Side-chain substitutions in a minibinder against glutathione transferase

The starting design was an 89-residue helical minibinder that rested its third and fourth helices, and the loop between them, against a metazoan glutathione transferase. All structures and outcomes here were computed, and none was confirmed by experiment.

Target sequence: MAMKLAYWDIRGIAQPVRLLLEFTGTKYEEKFYSCGEAPDYDKSCWFNEKNKLGLAFPNLPYLEDGDTKVVQSNAILRYIARKNNLCGETEEEQTRVDILENQAMDFRNGFIQLCYGDFDKNKPCYCEKLPGSLKQFSDFLGDRKWFAGDKITFVDFIMYDLLDLHRMLHPECLDDYRNLRSFLDHFESLEKIVAYMKSNKYMKTPVNNKMAKWGNKKE

Starting binder sequence: VNYDQELFDKLLKFFQEQMQAQGGGGNFPEKLKELTQRLQAIKKEALELQPKMNEEIKKKILAKLNDLLYSFFGDDDNISEKFQEIMSQ

Backbone model:
């Protein structure tokens, strides 16, 4: 039976989940919710359903796998990754996965705040601080192929999405970080990812929902 | 919705509660002050426009309230839901 991934009709925080599902060859269907136009940004399609789905903590995205229902994007990623041995094998790998899972969420939240807030006012400061953040991820990766070590894990899907988003925001931001650029190239060369990115299912944009100041347009 | 004193009292309480629930950051006092000032400005504008209130003006006020909401809280669907409940009363 196919899994069901439900989210807004945007890239958003669901993109690592889509990439992971495609990489693992997991059968899934997508349910899209659509936000209405300005100024209302009507979300009734989600609000009217959210408490009727049997979710412990109703939110988007959610995943259904038969009777199992998972919320929280990182929990969804771990759920899929456990079924595919993508959570790290050694104590060191698992520790690196845990660290990066949480650090990457902080990085994503800062990006979301930039995109939905006063973008034009805040972008200069964000981009001024960005090299410091990218250096930390570059140092954490080191000369490893994947962020946890020799084998890909679910946090690489998170990091791919985040680095791709920042490359879209500020195309030159990775110029000083050869290992991060190599990481992106390695990820984009994965057979299942190549096929997905060529398919009509792949959604590079819109990055964000209609009310965002950046990434809200389909391009 | 009527953009009256009662609505703006509810909105101020709501925004303050959501800001406090996010926990303190290094900028919490400044962020709370900015949020409060922007809401009071929208309130002042809305109350001054009461004599000529129409659907076009209501939409412009709503756009400003949504901009305020998303600027401070991002696309948090639970916060958005509570905001819409207030605006629907």
């Amino acid at each position: 039976m196919a899994m069901k991934l439900a989210y807004w009709d945007i890239r958003g925080i669901a993109q690592p989940v889509r990439l992971l599902l495609e990489f693992t060859g997991t059968k899934y269907e997508e349910k899209f919710y659509s936000c209405g136009e300005a100024p209302d940004y009507d979300k009734s399609c989600w609000f009217n359903e959210k408490n009727k789905l049997g979710l412990a903590f109703p939110n988007l995205p959610y995943l259904e796998d038969g009777d199992t229902k998972v919320v929280q994007s990182n929990a969804i990623l771990r759920y899929i990754a456990r079924k595919n041995n993508l959570c790290g094998e050694t104590e060191e790998e698992q520790t690196r996965v845990d660290i990066l899972e949480n650090q990457a969420m902080d990085f994503r939240n800062g990006f979301i705040q930039l995109c939905y807030g006063d973008f034009d006012k805040n972008k200069p400061c964000y981009c001024e601080k960005l090299p410091g953040s990218l250096k930390q991820f570059s140092d954490f990766l080191g000369d490893r192929k994947w962020f946890a070590g020799d084998k890909i894990t679910f946090v690489d899907f998170i990091m791919y999405d985040l680095l791709d988003l920042h490359r879209m925001l500020h195309p030159e931001c990775l110029d000083d970080y050869r290992n991060l650029r190599s990481f992106l190239d390695h990820f984009e060369s994965l057979e299942k990812i190549v096929a997905y990115m060529k398919s009509n299912k792949y959604m590079k944009t819109p990055v964000n929902n209609k009310m965002a100041k950046w990434g809200n347009k389909k391009e | 919705v009527n953009y009256d004193q009662e609505l703006f009292d509810k909105l101020l309480k709501f925004f303050q509660e959501q800001m406090q629930a996010q926990g303190g950051g290094g900028n919490f006092p400044e962020k709370l002050k900015e949020l409060t000032q922007r809401l009071q400005a929208i309130k002042k504008e809305a109350l001054e426009l009461q004599p000529k209130m129409n659907e076009e003006i209501k939409k412009k006020i709503l756009a400003k309230l949504n901009d305020l909401l998303y600027s401070f809280f991002g696309d948090d669907d639970n916060i958005s839901e509570k905001f819409q409940e207030i605006m629907s009363q």

From the binder's third helix, Lys59, Leu62 and Asn66 met the target loop spanning Pro39 to Tyr41, while Asp67 and Tyr70 reached target Lys213 and Met211. Binder Asp75 lay in the connecting loop. Along the binder's fourth helix, Asp77, Asn78, Ser80, Glu81 and Gln84 faced a target surface formed by Trp8, Lys43, Phe47 and Lys50.

The first variant combined D67Y and D75M. Binder Asp67 had formed a salt bridge with target Lys213, and Asp75 one with target Lys43 while also contacting Tyr116 and Asn209. The pair was predicted to be neutral and was not kept. Both bridges disappeared, but new packing and polar contacts, including a hydrogen bond from the tyrosine to target Asp118, may have compensated.

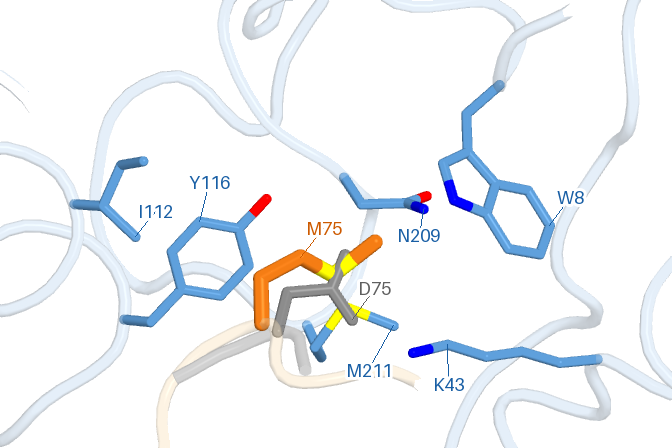
D75M near target Lys43, Tyr116 and Asn209, with the old side chain gray, the new one orange and target residues blue. Dashes in these pictures mark polar contacts in a single prediction; the text follows the consensus of the predictions, so the two can differ.

L62F, A63S and Y70T altered the third helix, where the leucine touched target Pro39 and Asp40, the alanine grazed Pro39, and the tyrosine leaned on Met211. This variant came out far behind the start in the prediction. It could not be placed reliably on the target, leaving the cause unclear.

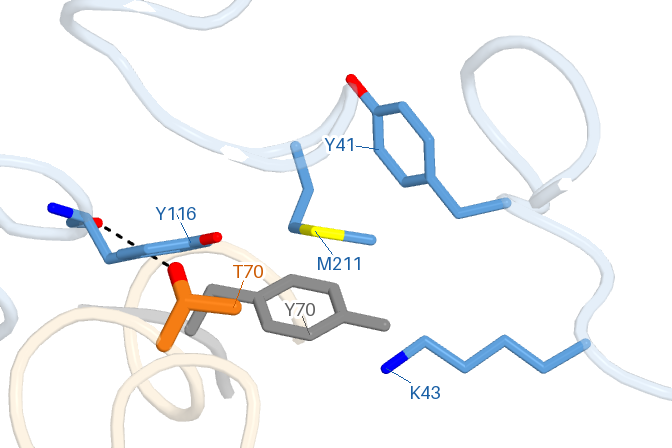
Y70T with target Tyr41, Lys43, Tyr116 and Met211.

N66E, Y70W and E81Q came next. Binder Asn66 had hydrogen-bonded to the backbone of target Pro39, Tyr70 had touched target Met211, and Glu81 had paired with target Lys50. The variant scored far below the start. No dependable binding arrangement emerged, so no single substitution could be blamed.

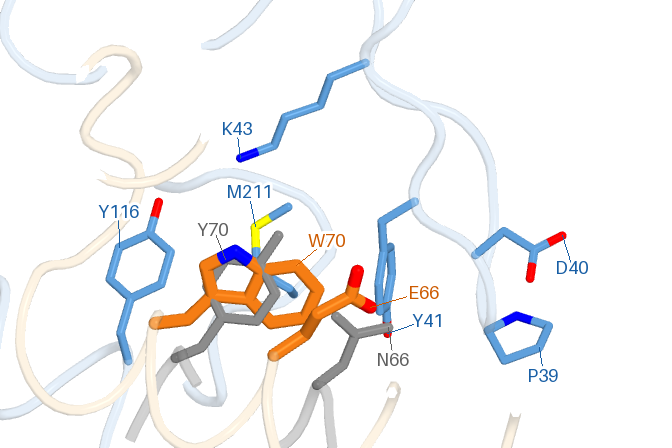
Y70W and N66E with target Pro39, Tyr41 and Met211.

S80D replaced a fourth-helix serine that hydrogen-bonded to target Lys43. It was predicted to be beneficial, and this variant became the best design so far. The aspartate lay against the same lysine and formed a salt bridge, suggesting that a complementary charge served better here than a neutral hydroxyl.

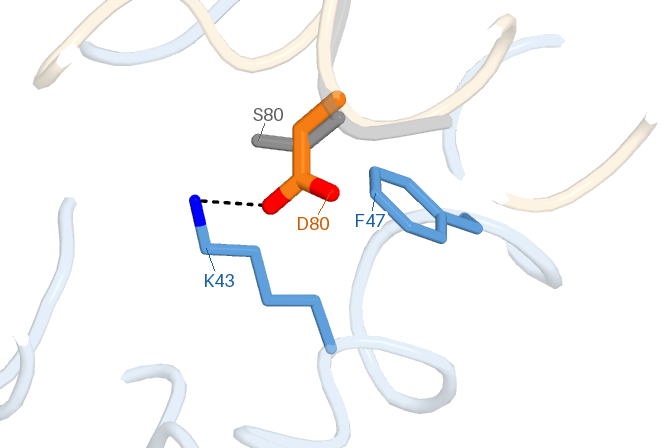
S80D with target Lys43 and Phe47.

D80T then exchanged that partner of target Lys43 for threonine. The result was expected to be a much weaker binder. Threonine rested against target Phe47 instead, which apparently could not make up for the lost salt bridge.

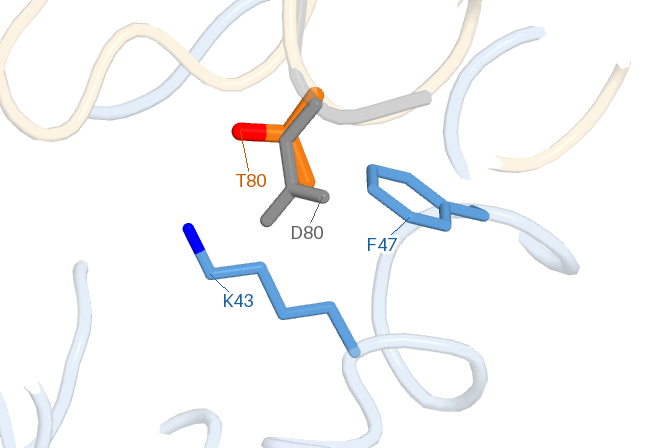
D80T beside target Lys43 and Phe47.

Q50K and D76N, at second-helix and loop positions without lasting target contacts, accompanied D80S opposite target Lys43. Together they scored far below the best design so far. The salt bridge reverted to a hydrogen bond, a likely contributor, although the other two positions, still out of contact, may have acted indirectly.

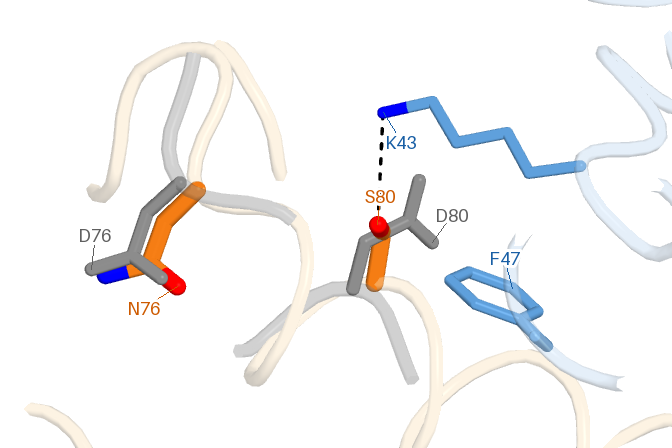
D80S and D76N with target Lys43 and Phe47.

Another variant paired D80S, again removing the charge facing target Lys43, with L62R, at a leucine that now only brushed target Pro39 and Asp40. It came out behind in the prediction. The arginine hardly engaged the target either, so the return from salt bridge to hydrogen bond seemed the likelier cost.

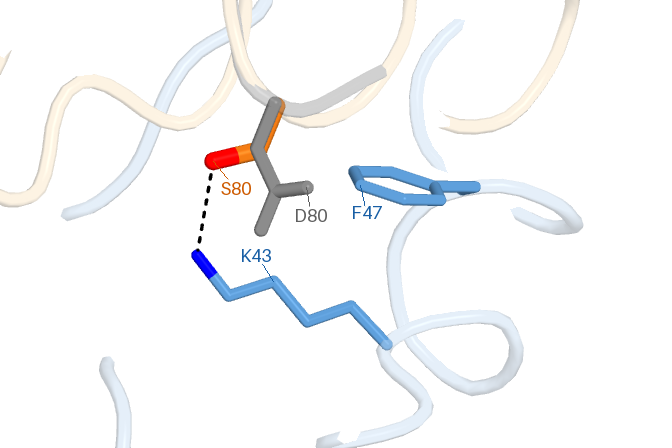
D80S near target Lys43 and Phe47.

A63Y and D75P replaced a third-helix alanine that scarcely reached target Pro39 and the loop aspartate, which by then touched only target Tyr116. The variant scored above the best design so far and took its place, retaining S80D. The tyrosine covered target Ala38 and Pro39, while the proline nestled against target Ile112 and Tyr116. Added nonpolar contact at either site could explain the gain, and proline may also have stiffened the loop.

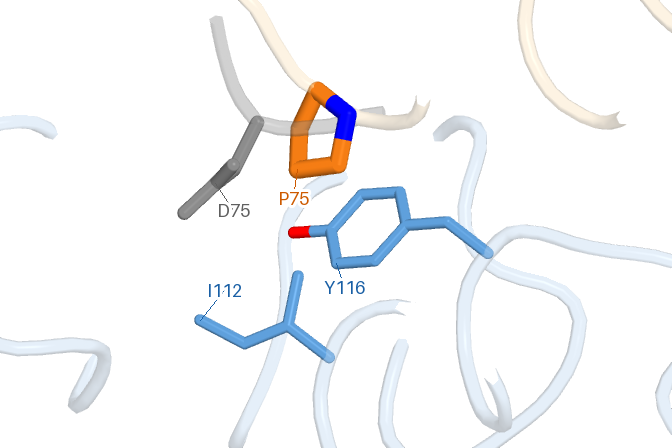
D75P with target Ile112 and Tyr116.

Y63F and N66V changed the tyrosine over target Ala38 and Pro39 and the asparagine bonded to the Pro39 backbone. The variant came out about level in the prediction and was set aside. Phenylalanine preserved the ring contacts, while valine touched target Tyr41 without the hydrogen bond. New contacts from binder Tyr70 to target Lys43 and Tyr116 perhaps offset that loss.

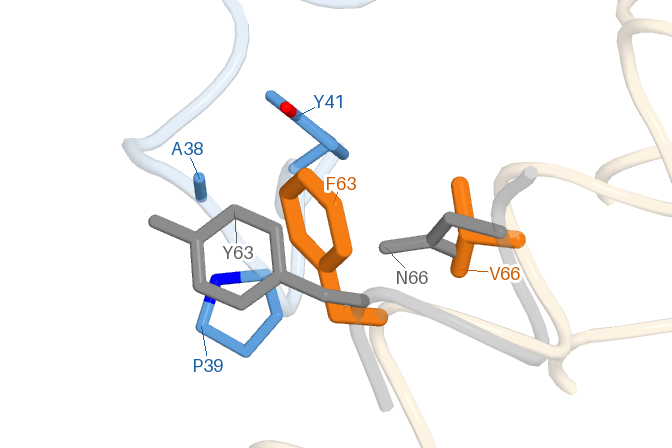
Y63F and N66V with target Ala38, Pro39 and Tyr41.

P75D and D77Y replaced the proline against target Ile112 and Tyr116 and an aspartate that hydrogen-bonded to target Trp8 and paired with Lys43. They were predicted to be strongly deleterious. Both new residues maintained packing, and the tyrosine bonded to target Asn209, but the old polar links were gone. That loss, or placing charge against a nonpolar patch, was plausibly responsible.

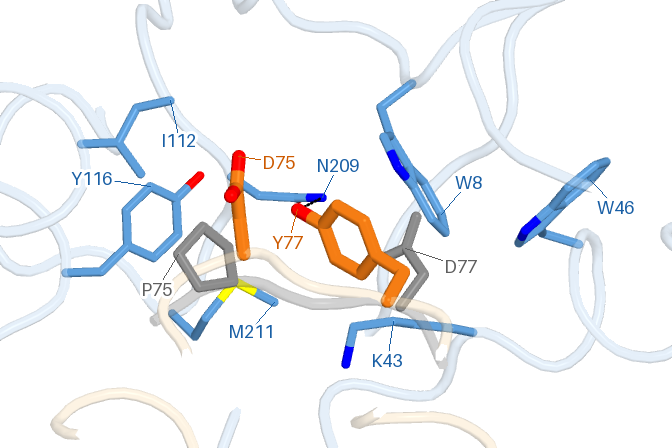
D77Y and P75D with target Trp8, Lys43, Ile112, Tyr116 and Asn209.

E81V, on the fourth helix, removed a glutamate that lay against target Phe47 and formed a salt bridge with Lys50. Alone, it scored far below the best design so far. Valine kept only the Phe47 contact, and binder Asp77 also lost its bridge to target Lys43, pointing to the importance of charge pairing along this helix.

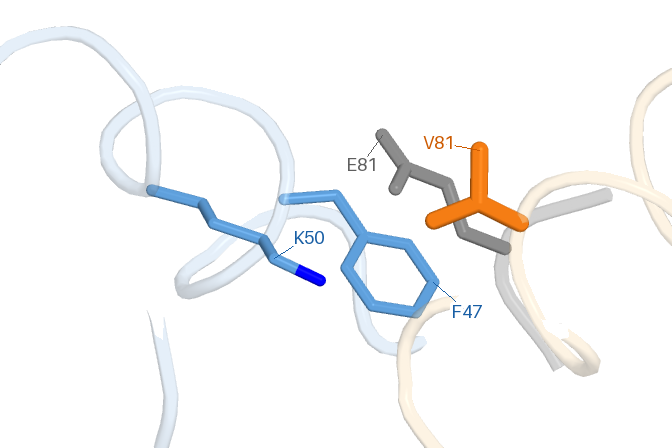
E81V with target Phe47 and Lys50.

K59N, Y63N and N66F changed three third-helix residues that contacted target Pro39. This variant was expected to be a weaker binder. Both asparagines still reached Pro39, and the phenylalanine met target Asp40 and Tyr41. Losing the ring over target Ala38, along with the backbone hydrogen bond, may have outweighed that packing.

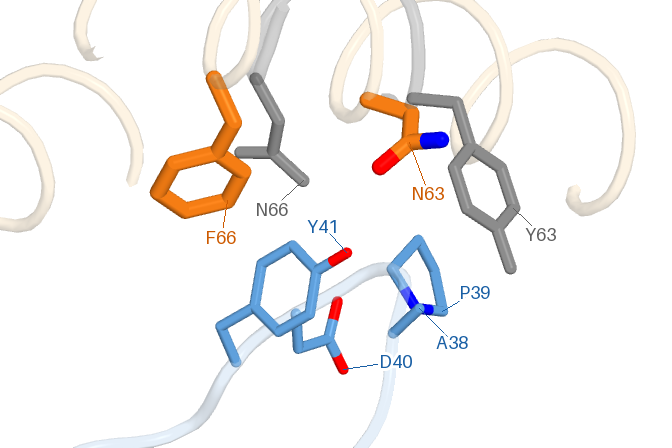
N66F and Y63N with target Ala38, Pro39, Asp40 and Tyr41.

N66Y, Y70I and D77V replaced, respectively, the binder's partners for target Pro39 and Tyr41, for Met211, and for Trp8 and Lys43. The prediction put this variant far behind. Its position on the target was too uncertain for contacts to explain why.

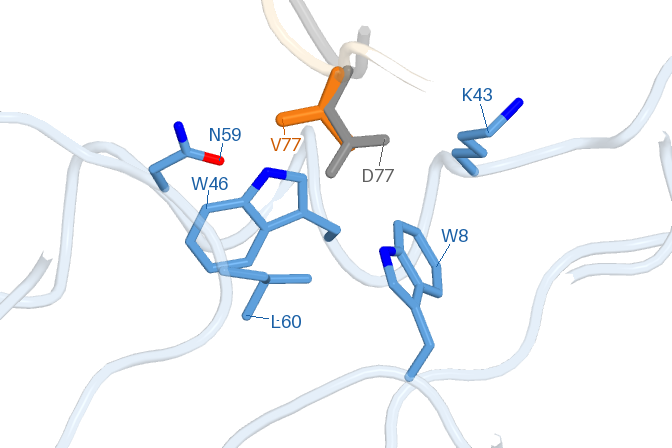
D77V with target Trp8, Lys43 and Trp46.

N66L and N78E exchanged two asparagines that hydrogen-bonded to the target, at the Pro39 backbone and at Lys50. The combination was predicted to be highly deleterious. A glutamate near a lysine might seem attractive, but without a trustworthy model of the complex, neither substitution could be judged separately.

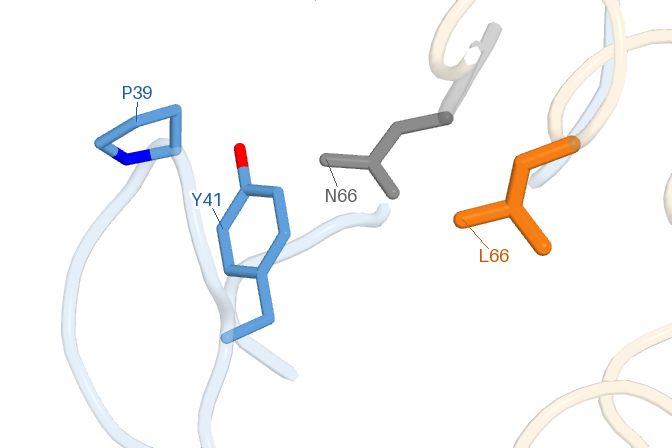
N66L with target Pro39 and Tyr41.

D80M and Q84I replaced the aspartate paired with target Lys43 and a glutamine that bonded to the target backbone at Tyr41 and Lys43 and touched Phe47. The variant scored below the best design so far. Both new side chains settled against Phe47, but hydrophobic contact apparently did not repay the lost polar interactions.

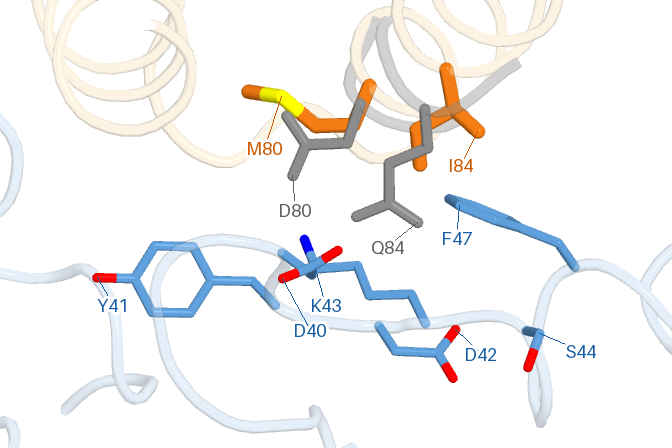
Q84I and D80M with target Tyr41, Lys43 and Phe47.

K59M changed a third-helix lysine resting on target Pro39. It came out far behind in the prediction. Methionine kept that contact, so local packing offered no explanation. Farther away, binder Asp77 left target Trp8 for Trp46, possibly reflecting a less favorable fit.

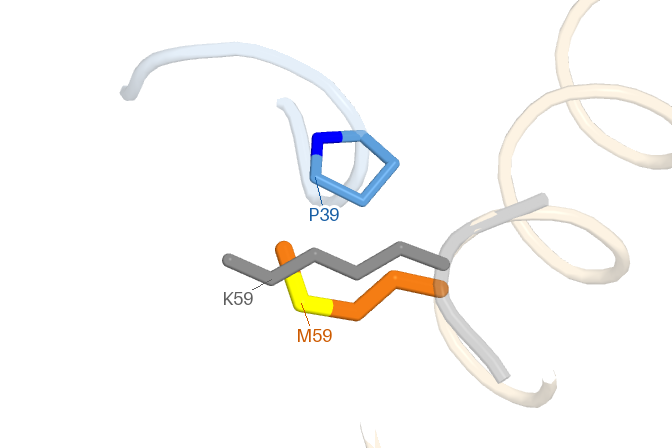
K59M beside target Pro39.

P29E, N78D and D80S altered a second-helix proline without stable target contact, the asparagine bonded to target Lys50, and the aspartate paired with target Lys43. This variant came out ahead in the prediction and became the best design so far. Binder Asp78 formed a salt bridge with Lys50, Ser80 hydrogen-bonded to Lys43, and Glu29 found no steady partner. Binder Tyr70 gained a hydrogen bond to target Lys43, and Gln84 gained bonds to target Asp42 and Ser44 while releasing Tyr41. These gains plausibly outweighed the surrendered bridge, though no substitution could be credited alone.

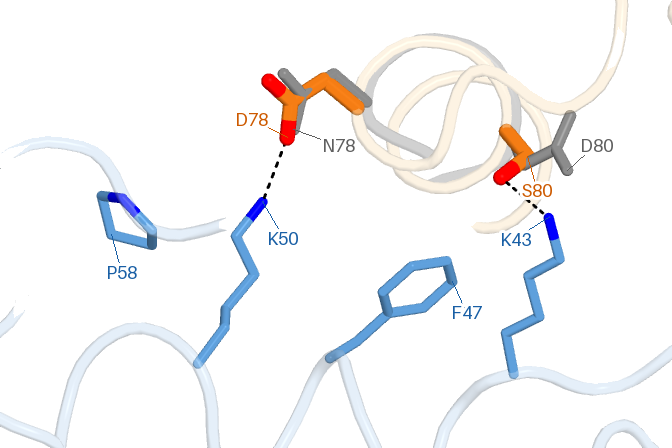
D80S and N78D with target Lys43, Phe47 and Lys50.

L12Q, Y63A and P75D replaced a first-helix leucine with no persistent target contact, the tyrosine on target Pro39, and the proline on target Ile112 and Tyr116. The result was expected to be a much weaker binder. Alanine only skimmed Pro39, and the aspartate lost Ile112 while bonding to target Lys43 and Asn209. Reduced nonpolar contact was a likely cause, although the glutamine might also have disturbed the binder's fold.

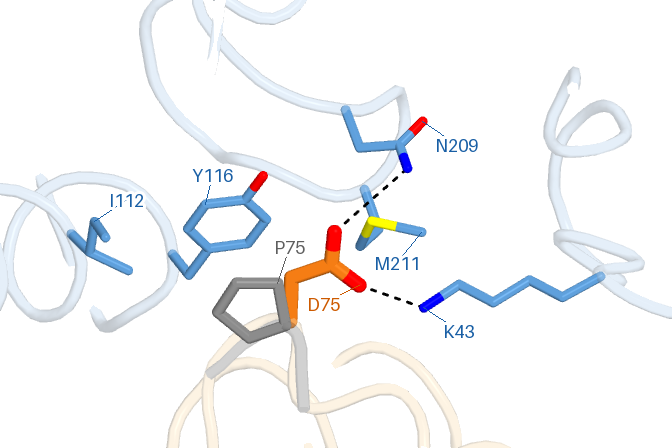
P75D with target Lys43, Ile112, Tyr116 and Asn209.

The best design overall carried P29E, A63Y, D75P and N78D, with position 80 back at its original serine. It scored far above the start, and its interface was predicted with confidence.

Final binder sequence: VNYDQELFDKLLKFFQEQMQAQGGGGNFEEKLKELTQRLQAIKKEALELQPKMNEEIKKKILYKLNDLLYSFFGPDDDISEKFQEIMSQ

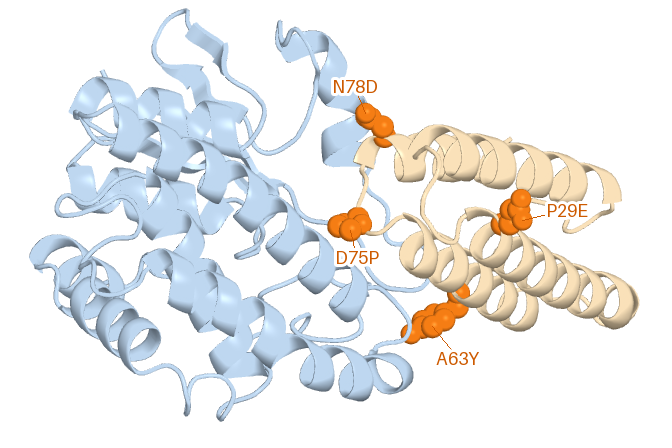
The final complex, with the target pale blue, the binder pale orange and side chains that differ from the start as orange spheres.

Against this target, the predictions favored an acidic fourth helix, with binder Asp77 facing target Trp8 and Lys43, binder Asp78 and Glu81 facing target Lys50, and binder Gln84 supplying hydrogen bonds. At binder position 80, aspartate beat serine in isolation, though serine sufficed alongside P29E and N78D. The predictions also favored nonpolar contact from an aromatic ring at binder position 63, over target Pro39, together with proline at 75, against target Ile112 and Tyr116.

They argued against trading the fourth helix's polar contacts for hydrophobic ones, against threonine at 80, and against methionine in place of binder Lys59. Binder Asn66 and Tyr70 seemed safest left alone, although both were changed only in combinations, and valine at 66 was tolerated in one.